# Nanobody variants against an RCK N-terminal domain-containing protein

The target, an RCK N-terminal domain-containing protein: MLIFGHPLINMQKFSHYKNIFIKTNVNCFDYNEQNIKSAKEEKVDFAIYVKNDDEVLLSNALGAKYILIEDENLAKIASKMAEFYMFDSKILFLLDNLENNLKKAYELSVDGVCLKSHIRQS

The starting binder, a nanobody (VHH): EVQLLESGGGEVQPGGSLRLSCAASGFTISTYLMSWYRQAPGKQREWVSIILPSGNTLYAESVKGRFTISRDNAKNTLYLQMSSLRAEDTAVYYCARTDFSGTGGDAGVYTYWGQGTLVTVKP

The predicted pose of the binder on its target:
Amino acid sequence: MLIFGHPLINMQKFSHYKNIFIKTNVNCFDYNEQNIKSAKEEKVDFAIYVKNDDEVLLSNALGAKYILIEDENLAKIASKMAEFYMFDSKILFLLDNLENNLKKAYELSVDGVCLKSHIRQS
Amino acid sequence: EVQLLESGGGEVQPGGSLRLSCAASGFTISTYLMSWYRQAPGKQREWVSIILPSGNTLYAESVKGRFTISRDNAKNTLYLQMSSLRAEDTAVYYCARTDFSGTGGDAGVYTYWGQGTLVTVKP
Repeated sequence: MLIFGHPLINMQKFSHYKNIFIKTNVNCFDYNEQNIKSAKEEKVDFAIYVKNDDEVLLSNALGAKYILIEDENLAKIASKMAEFYMFDSKILFLLDNLENNLKKAYELSVDGVCLKSHIRQS
Repeated sequence: EVQLLESGGGEVQPGGSLRLSCAASGFTISTYLMSWYRQAPGKQREWVSIILPSGNTLYAESVKGRFTISRDNAKNTLYLQMSSLRAEDTAVYYCARTDFSGTGGDAGVYTYWGQGTLVTVKP
């Protein structure tokens, strides 16, 4: 299981995308095809905050490195899609804290977790 | 009752074209993820194309640019337009609806399949 945001676990940095991509980071934004097109043109890693099934499938097909999910029911569905369609994108469940939440992430069968605090303002 | 009935398979020469149809009943296809799969002799069934409720489409890399998935919501019918056919496209083609809303506590993926229609591309 991937864990983003634990102080003793060294993982790639995540940044909220506003108007400038950070080449070394995973650039995070809501599902938006213009932003996806721009990220692909600049050859940067990106992650997408998804809100429904369509955005899960499209995010993987459009080359997102990570799919960021806050809703537990959507995370469970996304994990099933990822296994069924053999996603390259990794499903990350968003958490406020790691305490008492890793068991839930295992139950959802997600690829990992990401603390919301790991995603820096840009 | 969910039913899917494929038609349009047959024999074609390399480089030829076929259009597959899948008549759906018991549900409205525009509200579900609909797919085409295929199974060649001695191989596992593989995903070919998806059309999402939004109308967005996805393709397996092996068919991208040659196959087009579409639907006619008024006829409740799914299509696969195949062009530039090759010998490796020879397979039984299946229309499918896959449900991922596993609220029932099991693995939750359930697929409704059609009977399949055979496409043979001559050597």

All structures and binding outcomes described here were computed, not measured. Numbering runs sequentially along each chain and follows no antibody scheme.

The site was largely helical. The binder's CDR2 lay against target D54, L58 and A61, with binder I50 reaching target Y85. CDR3 covered target K80, M81, F84 and Y85, and the binder's framework residue Y37 also met target F84. The starting nanobody served as the first running best.

## Around target K80, F84 and Y85

The first design combined I50→Y in CDR2 with V109→I in CDR3. Binder I50 had rested on target Y85, and V109 on target K80 and F84. The pair was predicted to weaken binding greatly. No reliable pose emerged, so the new contacts were unknown. Both swaps added bulk and may have crowded the target's aromatic rings, but their effects could not be separated.

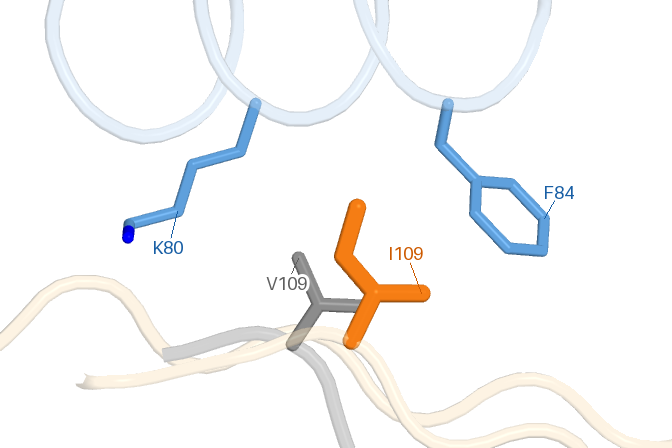
Binder V109→I beside target K80 and F84, with the old side chain gray, the new one orange and the target's residues blue. Throughout, dashed lines are the polar contacts of just the one model drawn; the text goes by what most predictions agree on, which may be fewer bonds.

The next design carried T98→I and V109→M, both in CDR3. Each old residue had touched target F84, and V109 had also met target K80. This variant underperformed badly in silico and could not be placed with confidence. Although isoleucine and methionine often suit an aromatic surface, both are larger than the residues they replaced, and space near target F84 may have been limited.

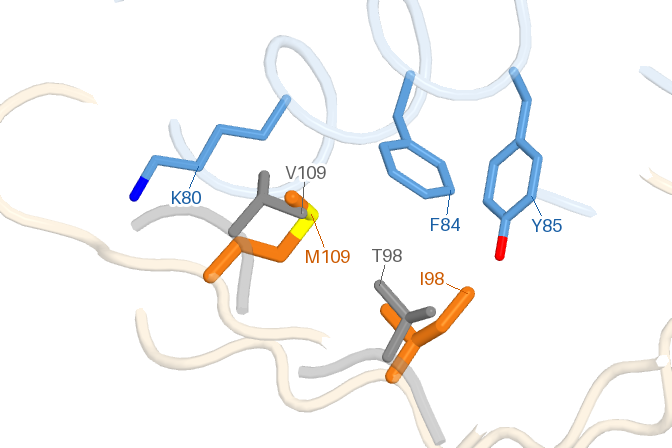
Binder V109→M and T98→I, overlaid on the earlier design's pose, with target K80, F84 and Y85.

A107→Q changed a CDR3 alanine that had only grazed target K80. Predicted binding was about the same, and the swap was not kept. The glutamine brushed target K80 and E83, while elsewhere binder L52 lost its packing against target L58. Position 107 probably lay at the rim, where a longer polar side chain could fit without contributing much.

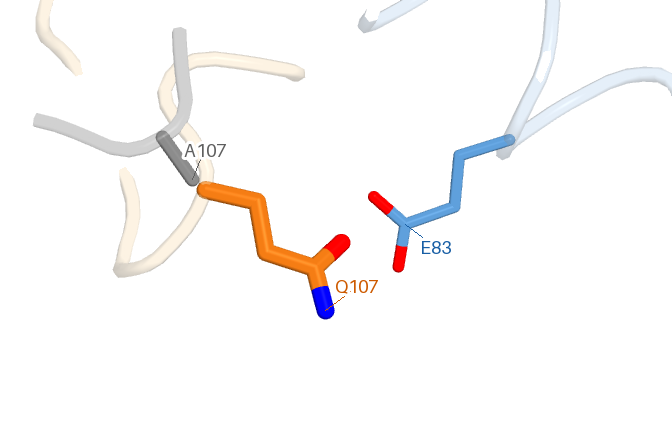
Binder A107→Q near target E83.

T98→S removed a methyl group from the CDR3 threonine that had leaned on target F84. The result was expected to be a weaker binder than the running best. Its pose was uncertain, but the single swap suggested that the methyl supplied useful packing or steadied the base of the loop. Taken with the earlier isoleucine design, this was consistent with a position sized for threonine.

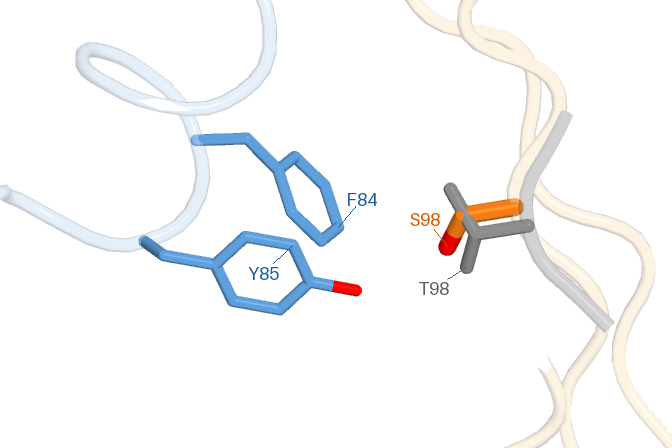
Binder T98→S beside target F84 and Y85.

In CDR1, S35→I replaced a serine that had made only glancing contact with target Y85. The swap was predicted to weaken binding sharply, and it gave no trustworthy pose. A branched, nonpolar side chain may not have fitted where the small serine sat. Light contact with the target did not necessarily mean spare room.

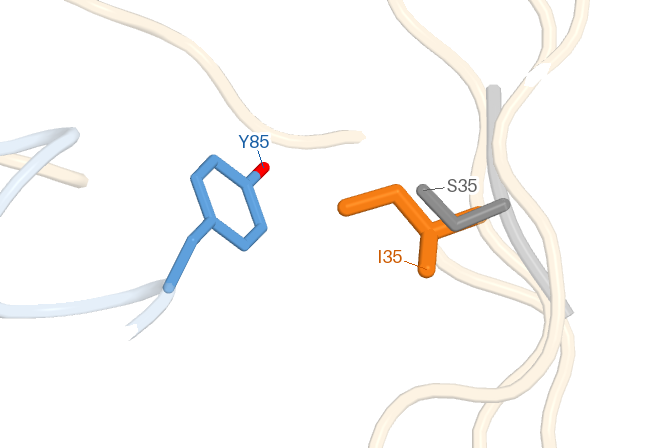
Binder S35→I next to target Y85.

## CDR2 and CDR3 across the helical face

P53→L in CDR2 came together with F100→R in CDR3. Binder P53 had skimmed target D54, whereas F100 had nestled among target K80, M81, F84 and Y85. The design was expected to be a far weaker binder, and its contacts could not be assigned. Arginine would put a positive charge into a mostly nonpolar patch beside a lysine, a plausible cost, though losing the proline could also have mattered.

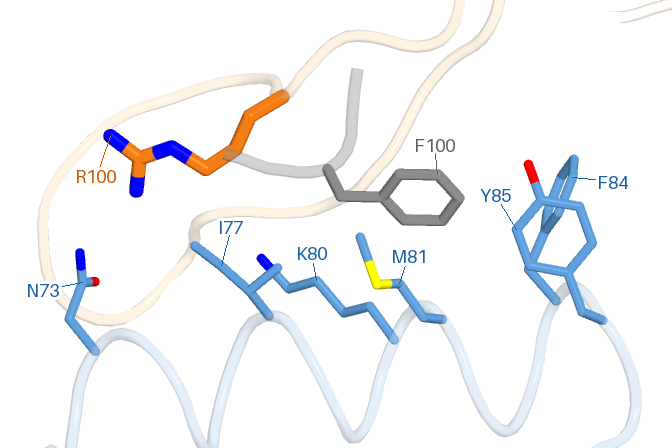
Binder F100→R, superimposed on the earlier design's pose, with target N73, I77, K80, M81, F84 and Y85.

Another design joined L52→R in CDR2 to T98→I in CDR3. Binder L52 had lain against target D54 and L58, and T98 against target F84. It underperformed the running best by a wide margin in silico. With no dependable pose, there was no evidence of a salt bridge from the arginine to target D54. Lost leucine packing, crowding at binder position 98, or both could have been responsible.

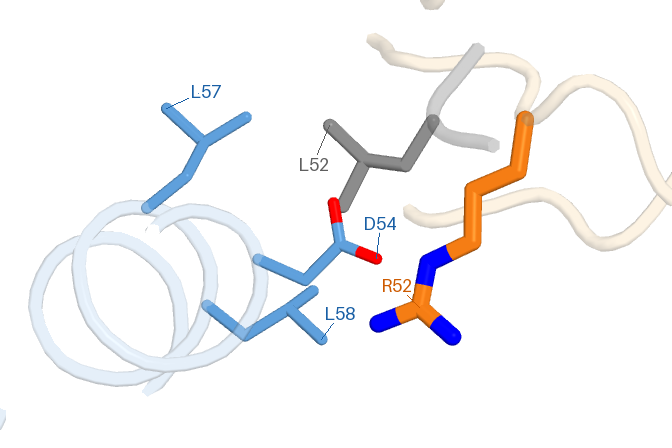
Binder L52→R with target D54, L57 and L58.

G108→T added a side chain to a CDR3 residue that had scarcely reached target K80. This swap alone was predicted to weaken binding severely, leaving the starting nanobody as the running best. The complex was not confidently modelled. Glycine permits backbone angles and close approaches that threonine does not, so the loop may have been distorted or pushed off the target.

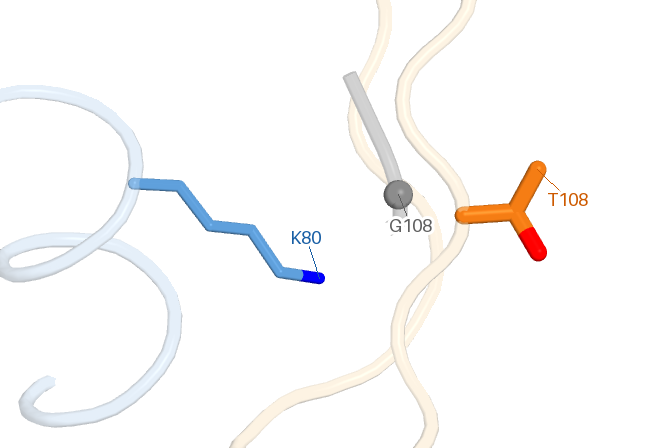
Binder G108→T, laid over the earlier design's pose, near target K80.

## CDR2 at target D54

Two neighbors in CDR2 changed together, P53→S and S54→Y. The proline had lightly touched target D54, and binder S54 had hydrogen-bonded to that aspartate through both backbone and side chain. The design outperformed the starting nanobody in silico and became the running best.

Binder S53 formed a backbone hydrogen bond to target D54. Binder Y54 kept its own backbone bond and packed against the aspartate in place of the old side-chain bond, while binder L52 gained packing on target L57. Proline has no backbone NH, so replacing it probably gave the carboxylate another donor. The tyrosine ring may have helped too, and neither swap was tested alone.

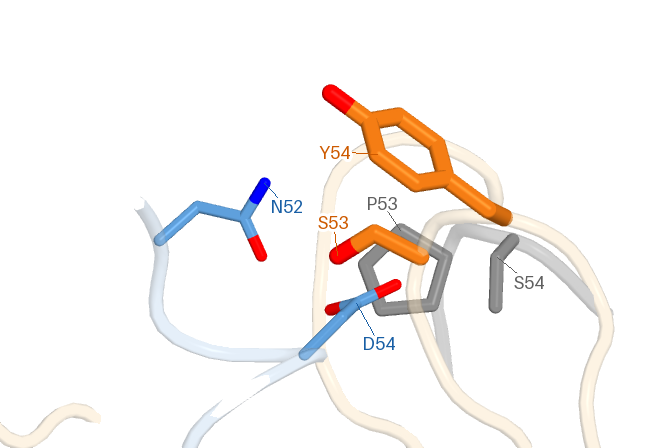
Binder S54→Y and P53→S with target N52 and D54.

## The nonpolar surface around target L57 and M81

With binder S53 and Y54 carried forward, the next design added L52→V and F100→M. Binder L52 had spanned target D54, L57 and L58, and F100 had still contacted target K80, M81, F84 and Y85. The variant was expected to be a much weaker binder and had no well-defined pose. Valine has less reach than leucine, and methionine lacks a flat ring, so packing may have suffered in either loop.

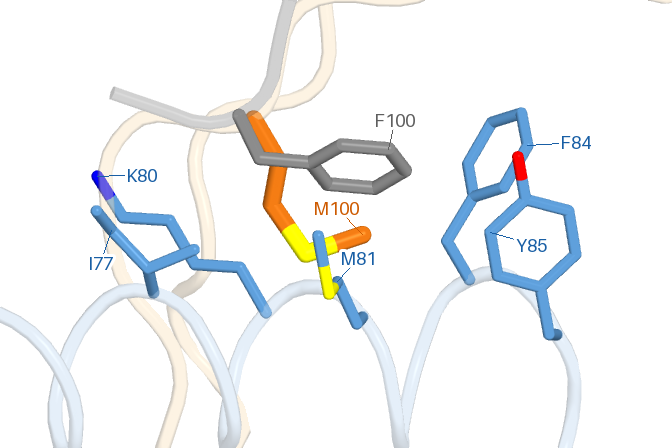
Binder F100→M, overlaid on the earlier design's pose, among target I77, K80, M81, F84 and Y85.

F100→Y added just a hydroxyl to the binder ring that had sat among target K80, M81, F84 and Y85. It was predicted to weaken binding greatly. No new contacts could be read reliably, but this design isolated position 100 and showed that an aromatic ring was not sufficient. The patch probably favored the shape and nonpolar character of phenylalanine, with no room or partner for a hydroxyl.

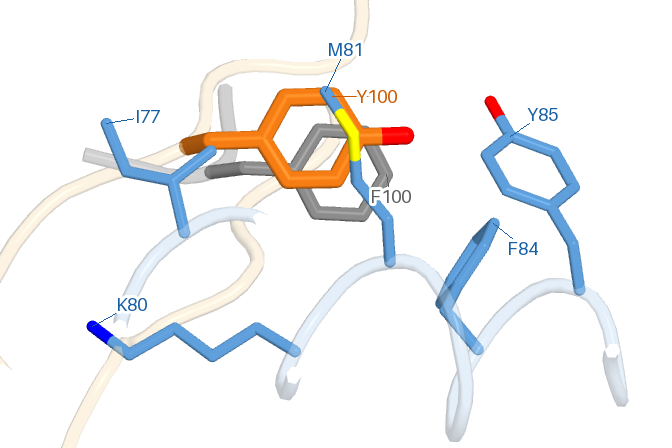
Binder F100→Y, placed on the earlier design's pose, with target I77, K80, M81, F84 and Y85.

L33→R in CDR1 was paired with S101→Y in CDR3. In the running best, binder L33 had packed against target L57, and S101 had brushed target I77 and K80. The design underperformed heavily in silico, and its placement was unresolved. A charge against the target's leucine could have been costly, as could a bulky ring next to binder F100.

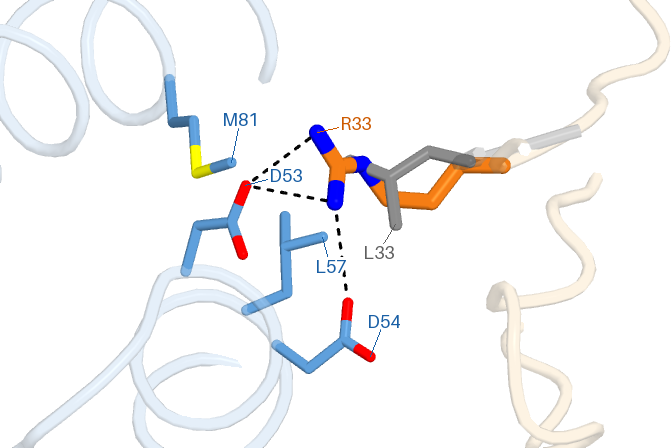
Binder L33→R with target D53, D54, L57 and M81.

S53→P restored the original CDR2 proline, alongside F100→L in CDR3. Binder S53 had made a backbone hydrogen bond to target D54, and F100 had covered target K80, M81, F84 and Y85. This combination was expected to be a far weaker binder, so the running best stood. No convincing pose was available. Proline could not donate that backbone bond, and leucine probably filled the nonpolar patch less well than phenylalanine, but the share of each was unknown.

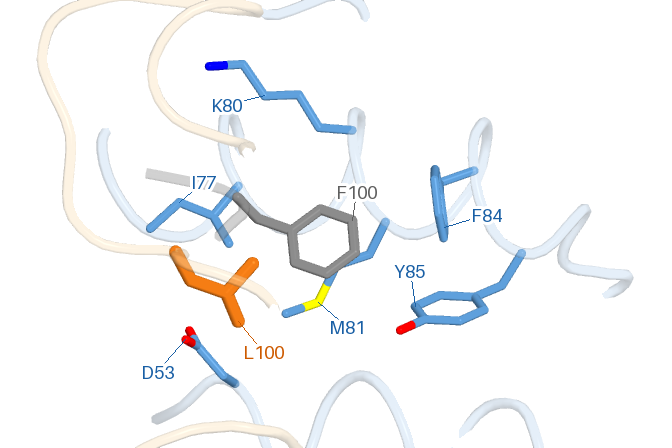
Binder F100→L, superimposed on the earlier design's pose, with target D53, I77, K80, M81, F84 and Y85.

## The loops beside target D54 and K80

S53→T added a methyl group to the binder serine whose backbone had bonded to target D54. The swap was predicted to strengthen binding, and this design became the running best. Binder T53 retained the backbone bond and added a side-chain hydrogen bond to the same aspartate. Serine also has a hydroxyl, so the likely advantage was that threonine's branching held it toward the carboxylate, while keeping the NH that proline lacked.

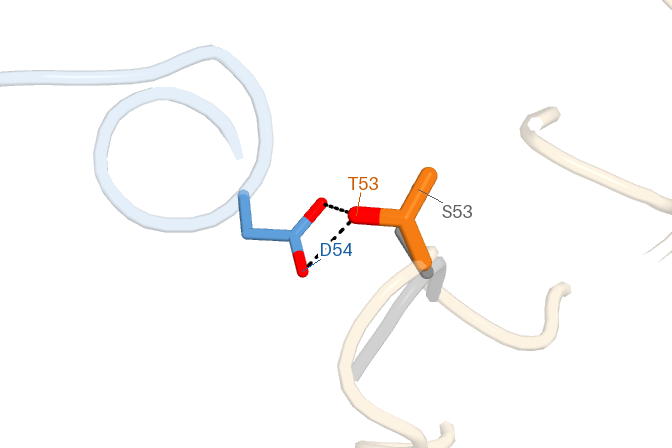
Binder S53→T beside target D54.

On that background came S101→P and Y110→K, both in CDR3. Binder S101 had made faint contact with target I77, and Y110 had no consistent contact with the target. The design outperformed the running best in silico, and both swaps were kept.

Binder P101 made a backbone hydrogen bond to target K80, presumably through its carbonyl. Nearby, the unchanged binder T103 gained backbone and side-chain hydrogen bonds to target N73 and packed against target K76. Proline may have stiffened the loop in a shape that brought T103 to the helix. Binder K110 still had no steady partner, so contacts did not explain any contribution it made, and the credit belonged to the pair.

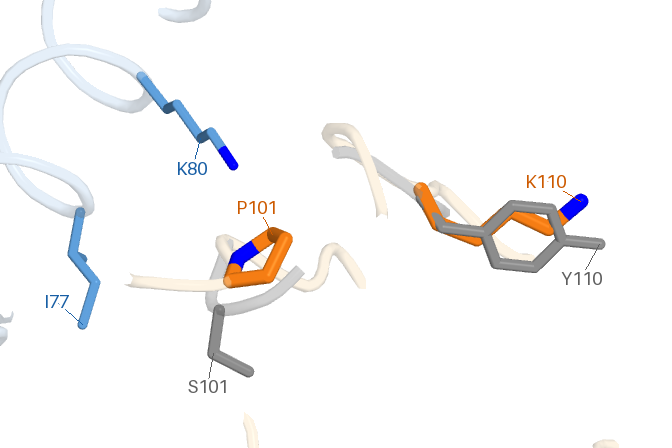
Binder S101→P and Y110→K with target I77 and K80.

## The whole interface

The best design overall differed from the start by P53→T, S54→Y, S101→P and Y110→K. It was expected to be a far stronger binder than the starting nanobody, and its interface was modelled with confidence.

Its sequence: EVQLLESGGGEVQPGGSLRLSCAASGFTISTYLMSWYRQAPGKQREWVSIILTYGNTLYAESVKGRFTISRDNAKNTLYLQMSSLRAEDTAVYYCARTDFPGTGGDAGVKTYWGQGTLVTVKP

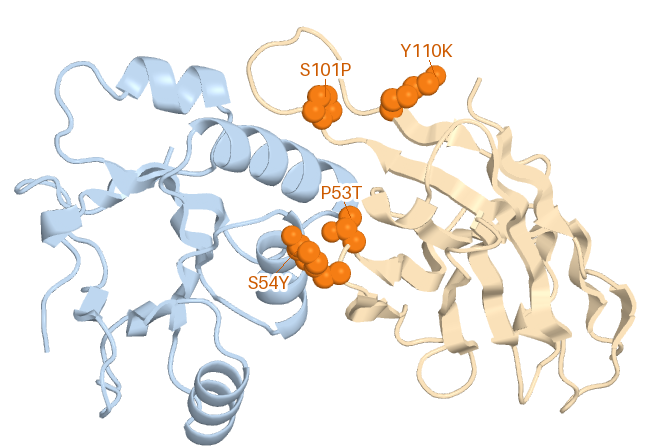
The final complex, with the target pale blue, the binder pale orange and the side chains that differ from the start as orange spheres.

The predictions favored a closely fitted nonpolar center with hydrogen bonds on either side. At the center, target K80, M81, F84 and Y85 were best served by phenylalanine at binder position 100, supported by the compact, branched T98 and V109. Binder leucines 33, 52 and 58 covered target L57, L58 and A61, although none was varied alone.

On one side, the predictions favored hydrogen-bond donors around target D54: threonine at binder position 53, next to a tyrosine at 54 that also supplied packing. On the other, they favored the CDR3 carrying P101 and K110, in which the backbones of binder P101 and A107 bonded to target K80, and binder T103 reached target N73 and K76.

The clearest things to avoid, each from a single swap in the binder, were an added hydroxyl on F100, branched bulk at S35 or G108, and trimming T98 to serine. Designs with arginine at binder positions 33, 52 or 100, or larger residues at 50, 98 or 109, were also predicted to bind far more weakly, though those swaps were only seen in pairs.